The target is a DUF3558 domain-containing protein from Saccharopolyspora, possibly a single domain of it: MSHSRSRVLAAGVVLTGALAACTGGGPTGDEAPQSSQRTQAQTGPEISDPRSPFAVELCALLPADAATSLGLEPTGKVDDSPKISPDTSDSCVWRSADRHTSVSLAPIKDRSIQVYYDNKSAFSDYQELTIAGYPAVRANQGDPAKDGFCVVFAAVSERDMLFAFTHDISKTDPCGLAQKALEASIPTLPPAK

The starting binder is a nanobody, numbered sequentially along its chain: QVQLVETGGGLVQAGGSLRLSCAASGNILSNNPVGWFRQAPGKQRELVAAIISESNINYADSVKGRFTISRDNTKGSVYLQMNSLKPEDTAVYYCAAAIKYSPPFDKQYWGRGTQVTVSS

A model of the two together, with the target as the first chain:
Amino acid sequence: MSHSRSRVLAAGVVLTGALAACTGGGPTGDEAPQSSQRTQAQTGPEISDPRSPFAVELCALLPADAATSLGLEPTGKVDDSPKISPDTSDSCVWRSADRHTSVSLAPIKDRSIQVYYDNKSAFSDYQELTIAGYPAVRANQGDPAKDGFCVVFAAVSERDMLFAFTHDISKTDPCGLAQKALEASIPTLPPAK
Amino acid sequence: QVQLVETGGGLVQAGGSLRLSCAASGNILSNNPVGWFRQAPGKQRELVAAIISESNINYADSVKGRFTISRDNTKGSVYLQMNSLKPEDTAVYYCAAAIKYSPPFDKQYWGRGTQVTVSS
């Protein structure tokens, strides 16, 4: 079982996009990127009440009343469209009635928050948070205030995360919206046992 | 708002050629995975061609040797050159880009599509 650090990168993995020899490269992690599923190398912080984001249907990740409280239509829609990259996960998307705002939620398998702690220099926008009592990170390669996009990740167990992505045309507070979506979602997740 | 705009669709005879273009604001098409998808009536949207990275370009089997995806990073434009067109290539063609955020490569954006009709 080697997922030898090399197998992860048969063709070059998550970190090998356009790494240049020059420092100051883009937002890439290390070569060990890694088109990979289970990384055995990383164990994040201990999570005292782990939750399972995979034990819920995608569009049940945000309850309808929470969606309306956030200004979104109550029913989300699964985005299972064909992906350009095989690494991209399916998600559920909630939109506002005028479609200027959207929130996507997706579970992430076999990812420790430690990956972000160890790679903070890859993000021009980086902030460690606590959401619903769980460790979380805001880790963006752009500028959320300028772009109207924000991603936030919460470690709901030692090896699984819940990801939130917000797009807000008005650019009011996409990161705050992502955080609020996670605050509403995480308490509804079943225990991971 | 991120918007991708496809151009170059139309009606063409079988055996003919078309070149589709995709443009977007900013650098979204220059440094991210990009692709062309198509959806024929009654079928699911399918990947036609993708640039995952400059060294990783994929084609659907049905178009290999006939279609070429390319990117002009200076202009931030993506192209699909379609040669030897067949009636079964008739579909709405969509440009897509996956904005890279930390793994997973996460948010995929779509254009509104351009119709390609290949008459026999």

The site has two parts. One is a target loop spanning S81 to I84, met by the binder's framework residues F37 and R45, by I52 in CDR2 and by the ends of CDR3. The other is a largely hydrophobic face of target strands, including F149, V151, F153, F163 and F165, bordered by R111, Y116 and F123. The middle of CDR3 lies here.

All structures and changes in binding described below come from computation, not measurement. Each trial alters the incumbent, the best design so far. Swapped residues always belong to the binder, and the partners they touch belong to the target.

## Trial 1: positions 97 and 101

The CDR3 swaps A97->G and Y101->D are made together. A97 grazes the target's I84, while Y101 rests against V151 and F165.

The variant is predicted to bind more weakly. It cannot be placed reliably, so its contacts are unknown. A charge beside hydrophobic residues could be costly, as could a flexible glycine, but the two effects cannot be separated.

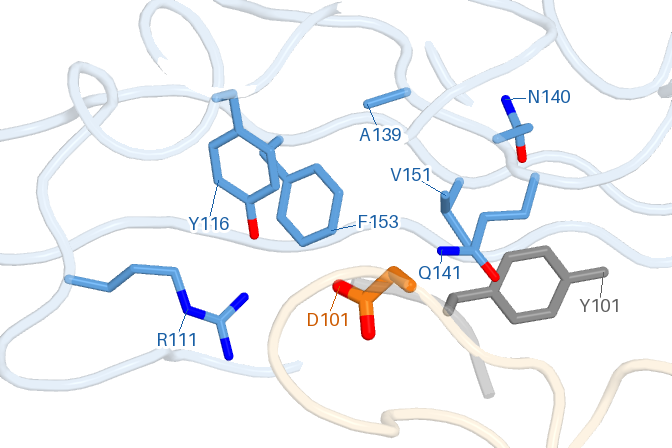
Y101->D near target Q141, V151 and F153, with the old side chain gray, the new one orange and target residues blue. These views use one predicted model apiece and draw its polar contacts as dashes; the discussion ignores those that don't recur across predictions.

## Trial 2: positions 99 and 101

I99->Y is paired with Y101->Q in CDR3. I99 has no lasting contact with the target, and Y101 touches V151 and F165.

The pair is predicted to be tolerated, without displacing the incumbent. Y99 also makes no consistent contact, while Q101 keeps V151 and trades F165 for Q141. In this combination a ring at 101 seems dispensable, perhaps because neutral glutamine covers part of the same surface.

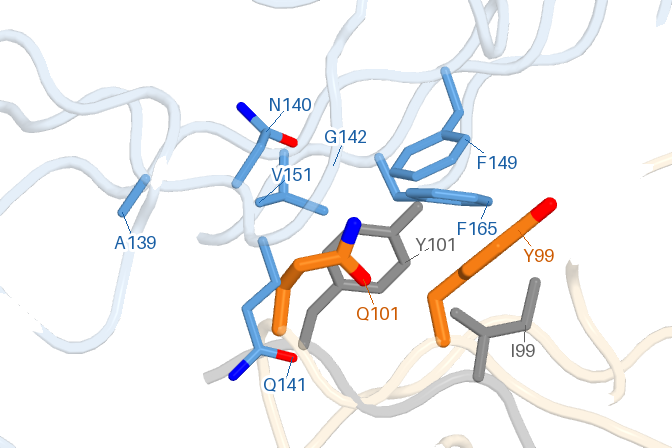
Y101->Q and I99->Y, with target Q141, F149, V151 and F165.

## Trial 3: position 98

A98->E replaces a small CDR3 residue that lightly brushes the target's I84.

Weaker binding is predicted, and no dependable model of the complex emerges. A long, charged side chain may fit poorly beside a hydrophobic isoleucine.

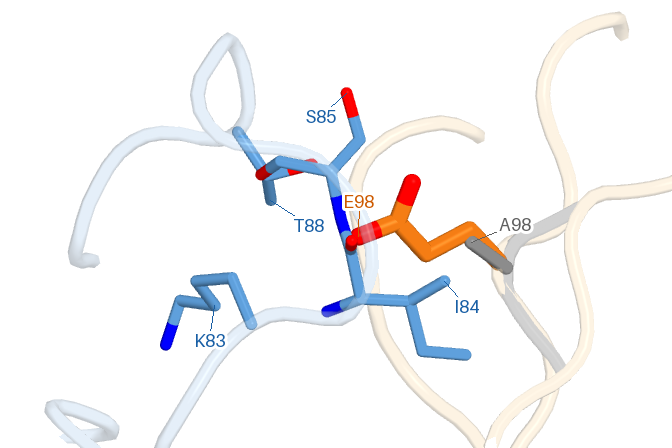
A98->E laid onto the earlier pose, near target K83, I84 and S85.

## Trial 4: position 108

Q108->E alters a CDR3 glutamine that hydrogen-bonds to the backbone of the target's P82 and I84 and lies against K83 and I84.

The swap is predicted to be damaging, and the binder's placement becomes uncertain. Glutamate has nearly the same shape but cannot donate hydrogen bonds to backbone carbonyls, a likely reason for the loss.

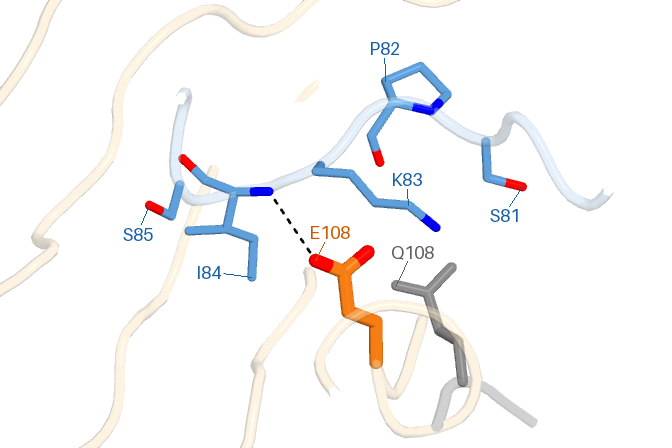
Q108->E beside the target loop from S81 to S85.

## Trial 5: positions 104 and 106

P104->D and D106->S change the middle of CDR3. P104 contacts the target's I108, and D106 sits against F163.

This variant is predicted to bind more tightly and becomes the incumbent. D104 keeps I108 while adding a salt bridge to R111 and a hydrogen bond to Y116; S106 only skims T88. The binder's P103 loses its backbone bond to Y116 but reaches F123, and Y101 leaves V151. Moving the negative charge from a phenylalanine to an arginine plausibly helps, although neither swap is tested alone.

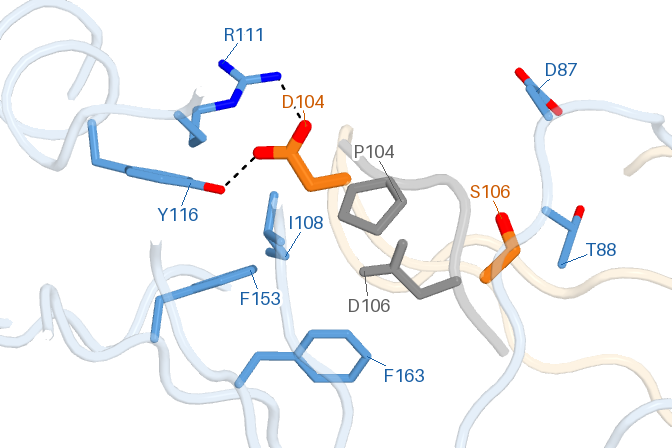
P104->D and D106->S, with target T88, I108, R111, Y116 and F163.

## Trial 6: position 108

Q108->A shortens the glutamine that bonds to the target backbone at P82 and I84.

The prediction is much weaker binding, with no trustworthy pose. Alanine can supply neither the side-chain hydrogen bonds nor the same contact surface. Taken with trial 4, this suggests that the amide anchors CDR3 to the target loop.

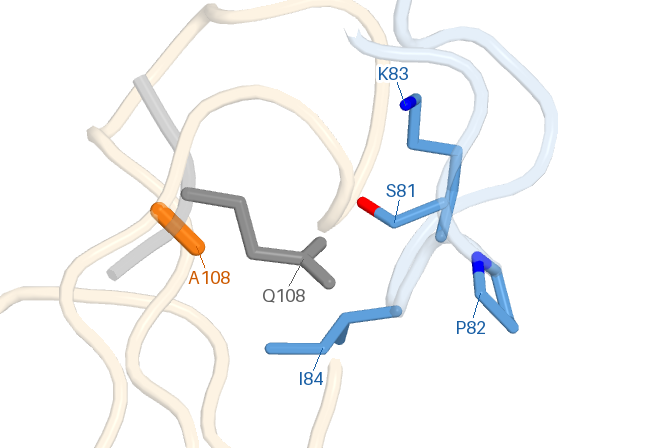
Q108->A laid onto the earlier pose, beside target S81 to I84.

## Trial 7: positions 52 and 109

I52->T in CDR2 accompanies Y109->M in CDR3. I52 leans on the target's I84, and Y109 has only glancing contact with F149, F165 and H167.

Together they are predicted to be damaging. The binder shifts, and T52 has no stable partner. M109 settles against F149 and F165, while the binder's Y101 loses both. Competition for that surface or the lost I84 contact could be responsible; the trial cannot tell them apart.

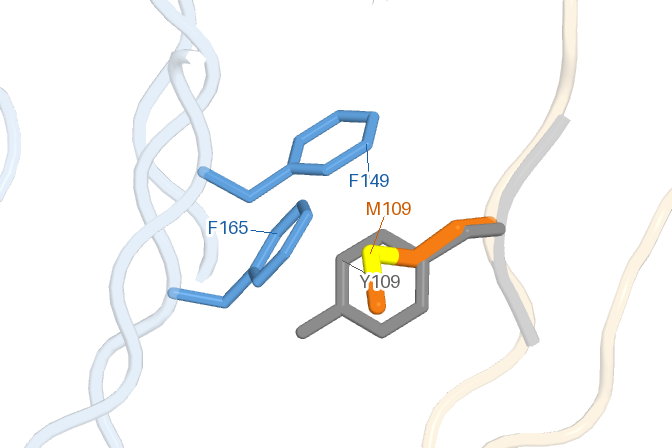
Y109->M near target F149 and F165, with the old binder laid onto the new pose.

## Trial 8: position 101

Y101->W enlarges a ring that lies, in the incumbent, against the target's F149 and F165.

The variant is predicted to bind more weakly. W101 keeps both partners and adds V151, but the binder's P103 loses F123 and D104 loses its hydrogen bond to Y116. The bulkier ring may gain contact at the expense of its neighbors in CDR3.

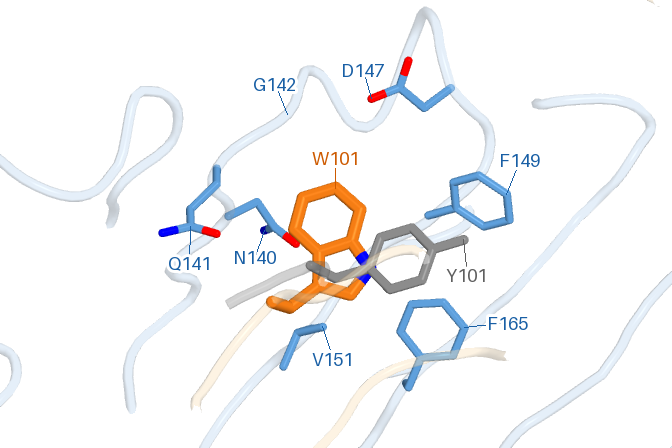
Y101->W among target Q141, F149, V151 and F165.

## Trial 9: position 105

F105->M replaces a CDR3 ring that nestles against the target's F163 and F165.

A loss of affinity is predicted. M105 holds F163 and reaches F153 but gives up F165. A flat, rigid ring probably suits this aromatic cluster better than a flexible chain does.

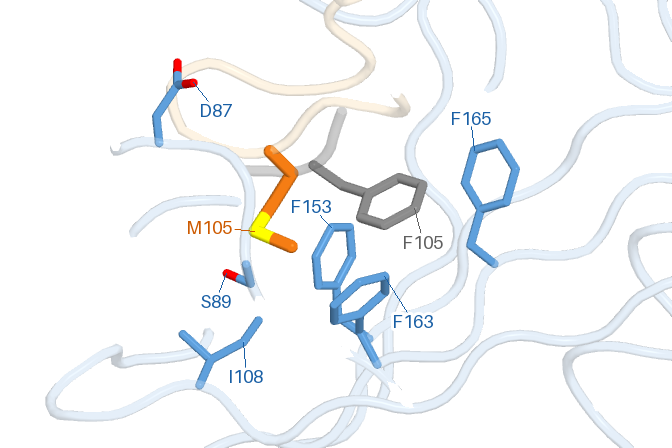
F105->M with target F153, F163 and F165.

## Trial 10: position 52

I52->V trims the CDR2 side chain that meets the target's I84.

Predicted binding is essentially unchanged, and the incumbent stays. V52 only grazes I84 and S85, which suggests that close contact here contributes little.

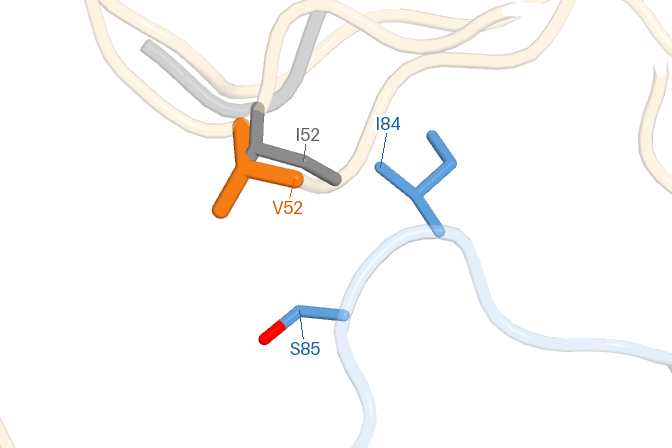
I52->V beside target I84 and S85.

## Trial 11: position 102

S102->I puts a branched hydrophobic residue in place of a CDR3 serine that touches the target's F153.

The swap is predicted to be severely damaging. I102 contacts V151, F153 and F163, but the pose shifts: the binder's Y101 loses F149 and F165, and P103 loses F123. Even on this hydrophobic face, there appears to be too little room for isoleucine without moving the loop.

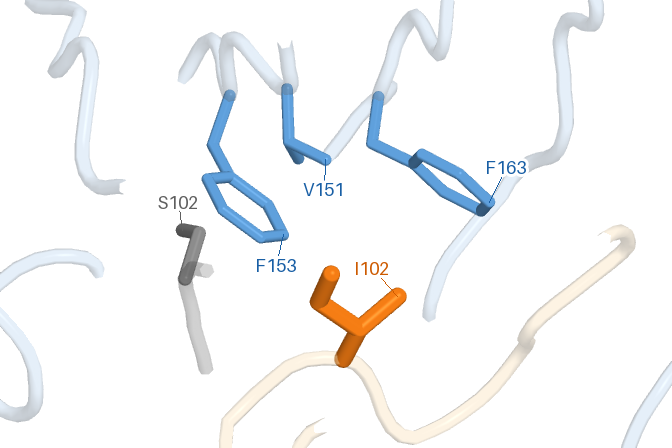
S102->I near target V151, F153 and F163, with the old binder laid onto the new pose.

## Trial 12: position 109

Y109->H substitutes a smaller ring for the tyrosine that skims the target's F149, F165 and H167.

Tighter binding is predicted, making this the new incumbent. H109 rests on F149, as does the binder's V2. S102 gains a hydrogen bond to the target backbone at A139, and the binder's K107 no longer sits near the like-charged target R95. The compact ring may let CDR3 seat better without taking Y101's partners.

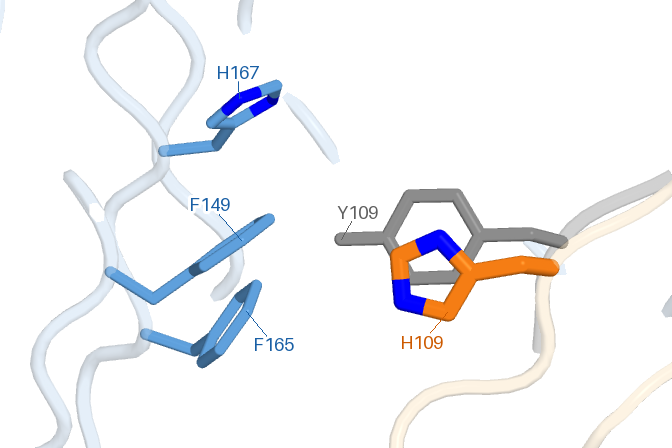
Y109->H with target F149, F165 and H167.

## Trial 13: positions 35 and 103

G35->W in CDR1 is combined with P103->L in CDR3. G35 is in slight contact with the target's I84, and P103 lies against F123.

The variant is predicted to bind far more weakly, and its position on the target is unresolved. Tryptophan could crowd I84, or removing proline could loosen the loop; this trial alone cannot decide.

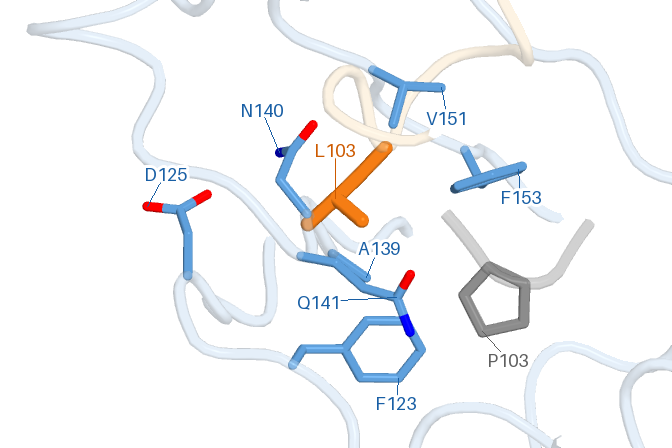
P103->L laid onto the earlier pose, near target F123, A139, Q141 and F153.

## Trial 14: position 103

P103->L is now made alone, replacing the proline that contacts the target's F123.

It is predicted to be advantageous and is carried forward. L103 spans F123 and Y116, and the binder's D104 also presses against Y116, although V2 leaves F149. Leucine's longer reach probably covers this aromatic edge better. The result points to G35->W as the source of the predicted damage in trial 13.

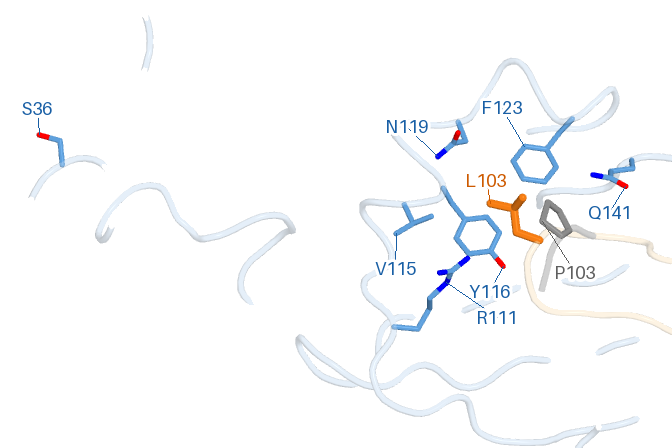
P103->L with target V115, Y116, N119 and F123.

## Trial 15: position 52

I52->L reshapes the CDR2 side chain, which by now only brushes the target's I84.

The swap is predicted to be tolerated, and the incumbent is kept. L52 makes fuller contact with I84, yet with no evident benefit. As with valine, the exact shape of the hydrophobic group seems unimportant.

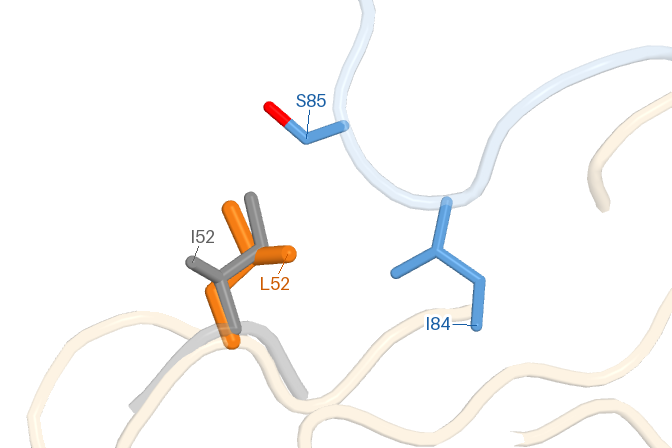
I52->L beside target I84 and S85.

## Trial 16: position 102

S102->D alters the serine that touches the target's F153 and hydrogen-bonds to the A139 backbone.

A large drop in affinity is predicted. The pose shifts, and D102 forms a salt bridge with R111 and a hydrogen bond with Y116, the partners D104 uses in the incumbent. The A139 bond disappears, the binder's Y101 loses its backbone bond to Q141, and L103 leaves F123. The new charge apparently draws the loop out of place; like isoleucine, aspartate may also be too large here.

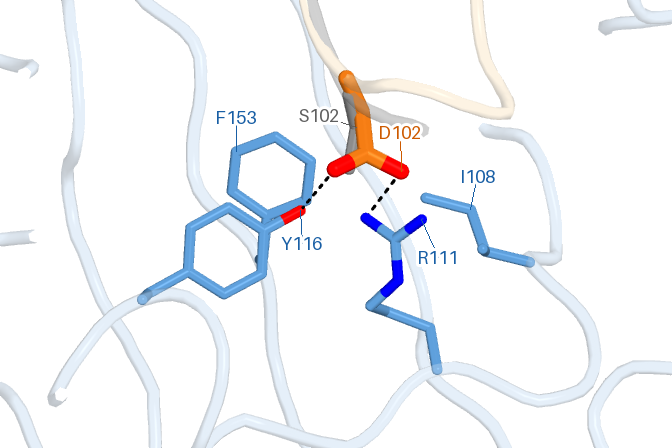
S102->D near target I108, R111, Y116 and F153, with the old binder laid onto the new pose.

## The resulting design

The best design comes from trial 14 and carries P103->L, P104->D, D106->S and Y109->H: QVQLVETGGGLVQAGGSLRLSCAASGNILSNNPVGWFRQAPGKQRELVAAIISESNINYADSVKGRFTISRDNTKGSVYLQMNSLKPEDTAVYYCAAAIKYSLDFSKQHWGRGTQVTVSS

Its interface is modelled with confidence, and it is predicted to bind far more tightly than the starting nanobody.

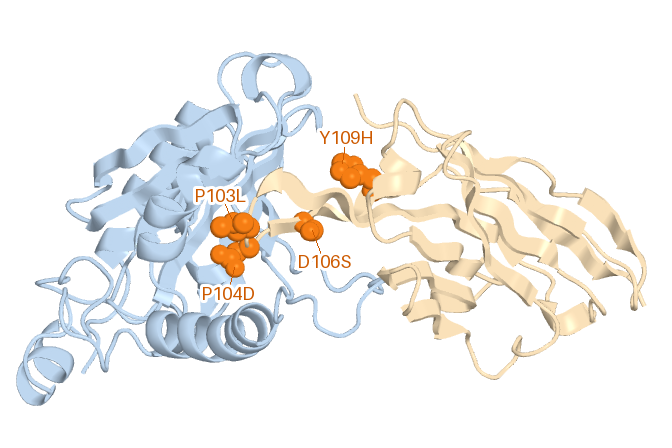
The whole final complex, with the target pale blue, the binder pale orange and side chains that differ from the start as orange spheres.

At the target's P82 to I84 loop, the predictions favor glutamine at binder position 108 for its backbone hydrogen bonds, with framework F37 and R45 alongside. Position 52 accepts isoleucine, valine or leucine. Glutamate at 98 and, by inference, tryptophan at 35 are best avoided near the target's I84.

On the strand face, they favor phenylalanine at binder position 105 against V151, F163 and F165, and a compact histidine at 109 against F149. Tyrosine at 101 is preferred to tryptophan, though glutamine passes in one combination. At the edge, leucine at 103 covers Y116 and F123, and aspartate at 104, introduced with serine at 106, pairs with R111 and Y116. Position 102 is best left a small serine bonded to the target's A139, since added bulk or charge there makes new contacts while displacing those of its neighbors.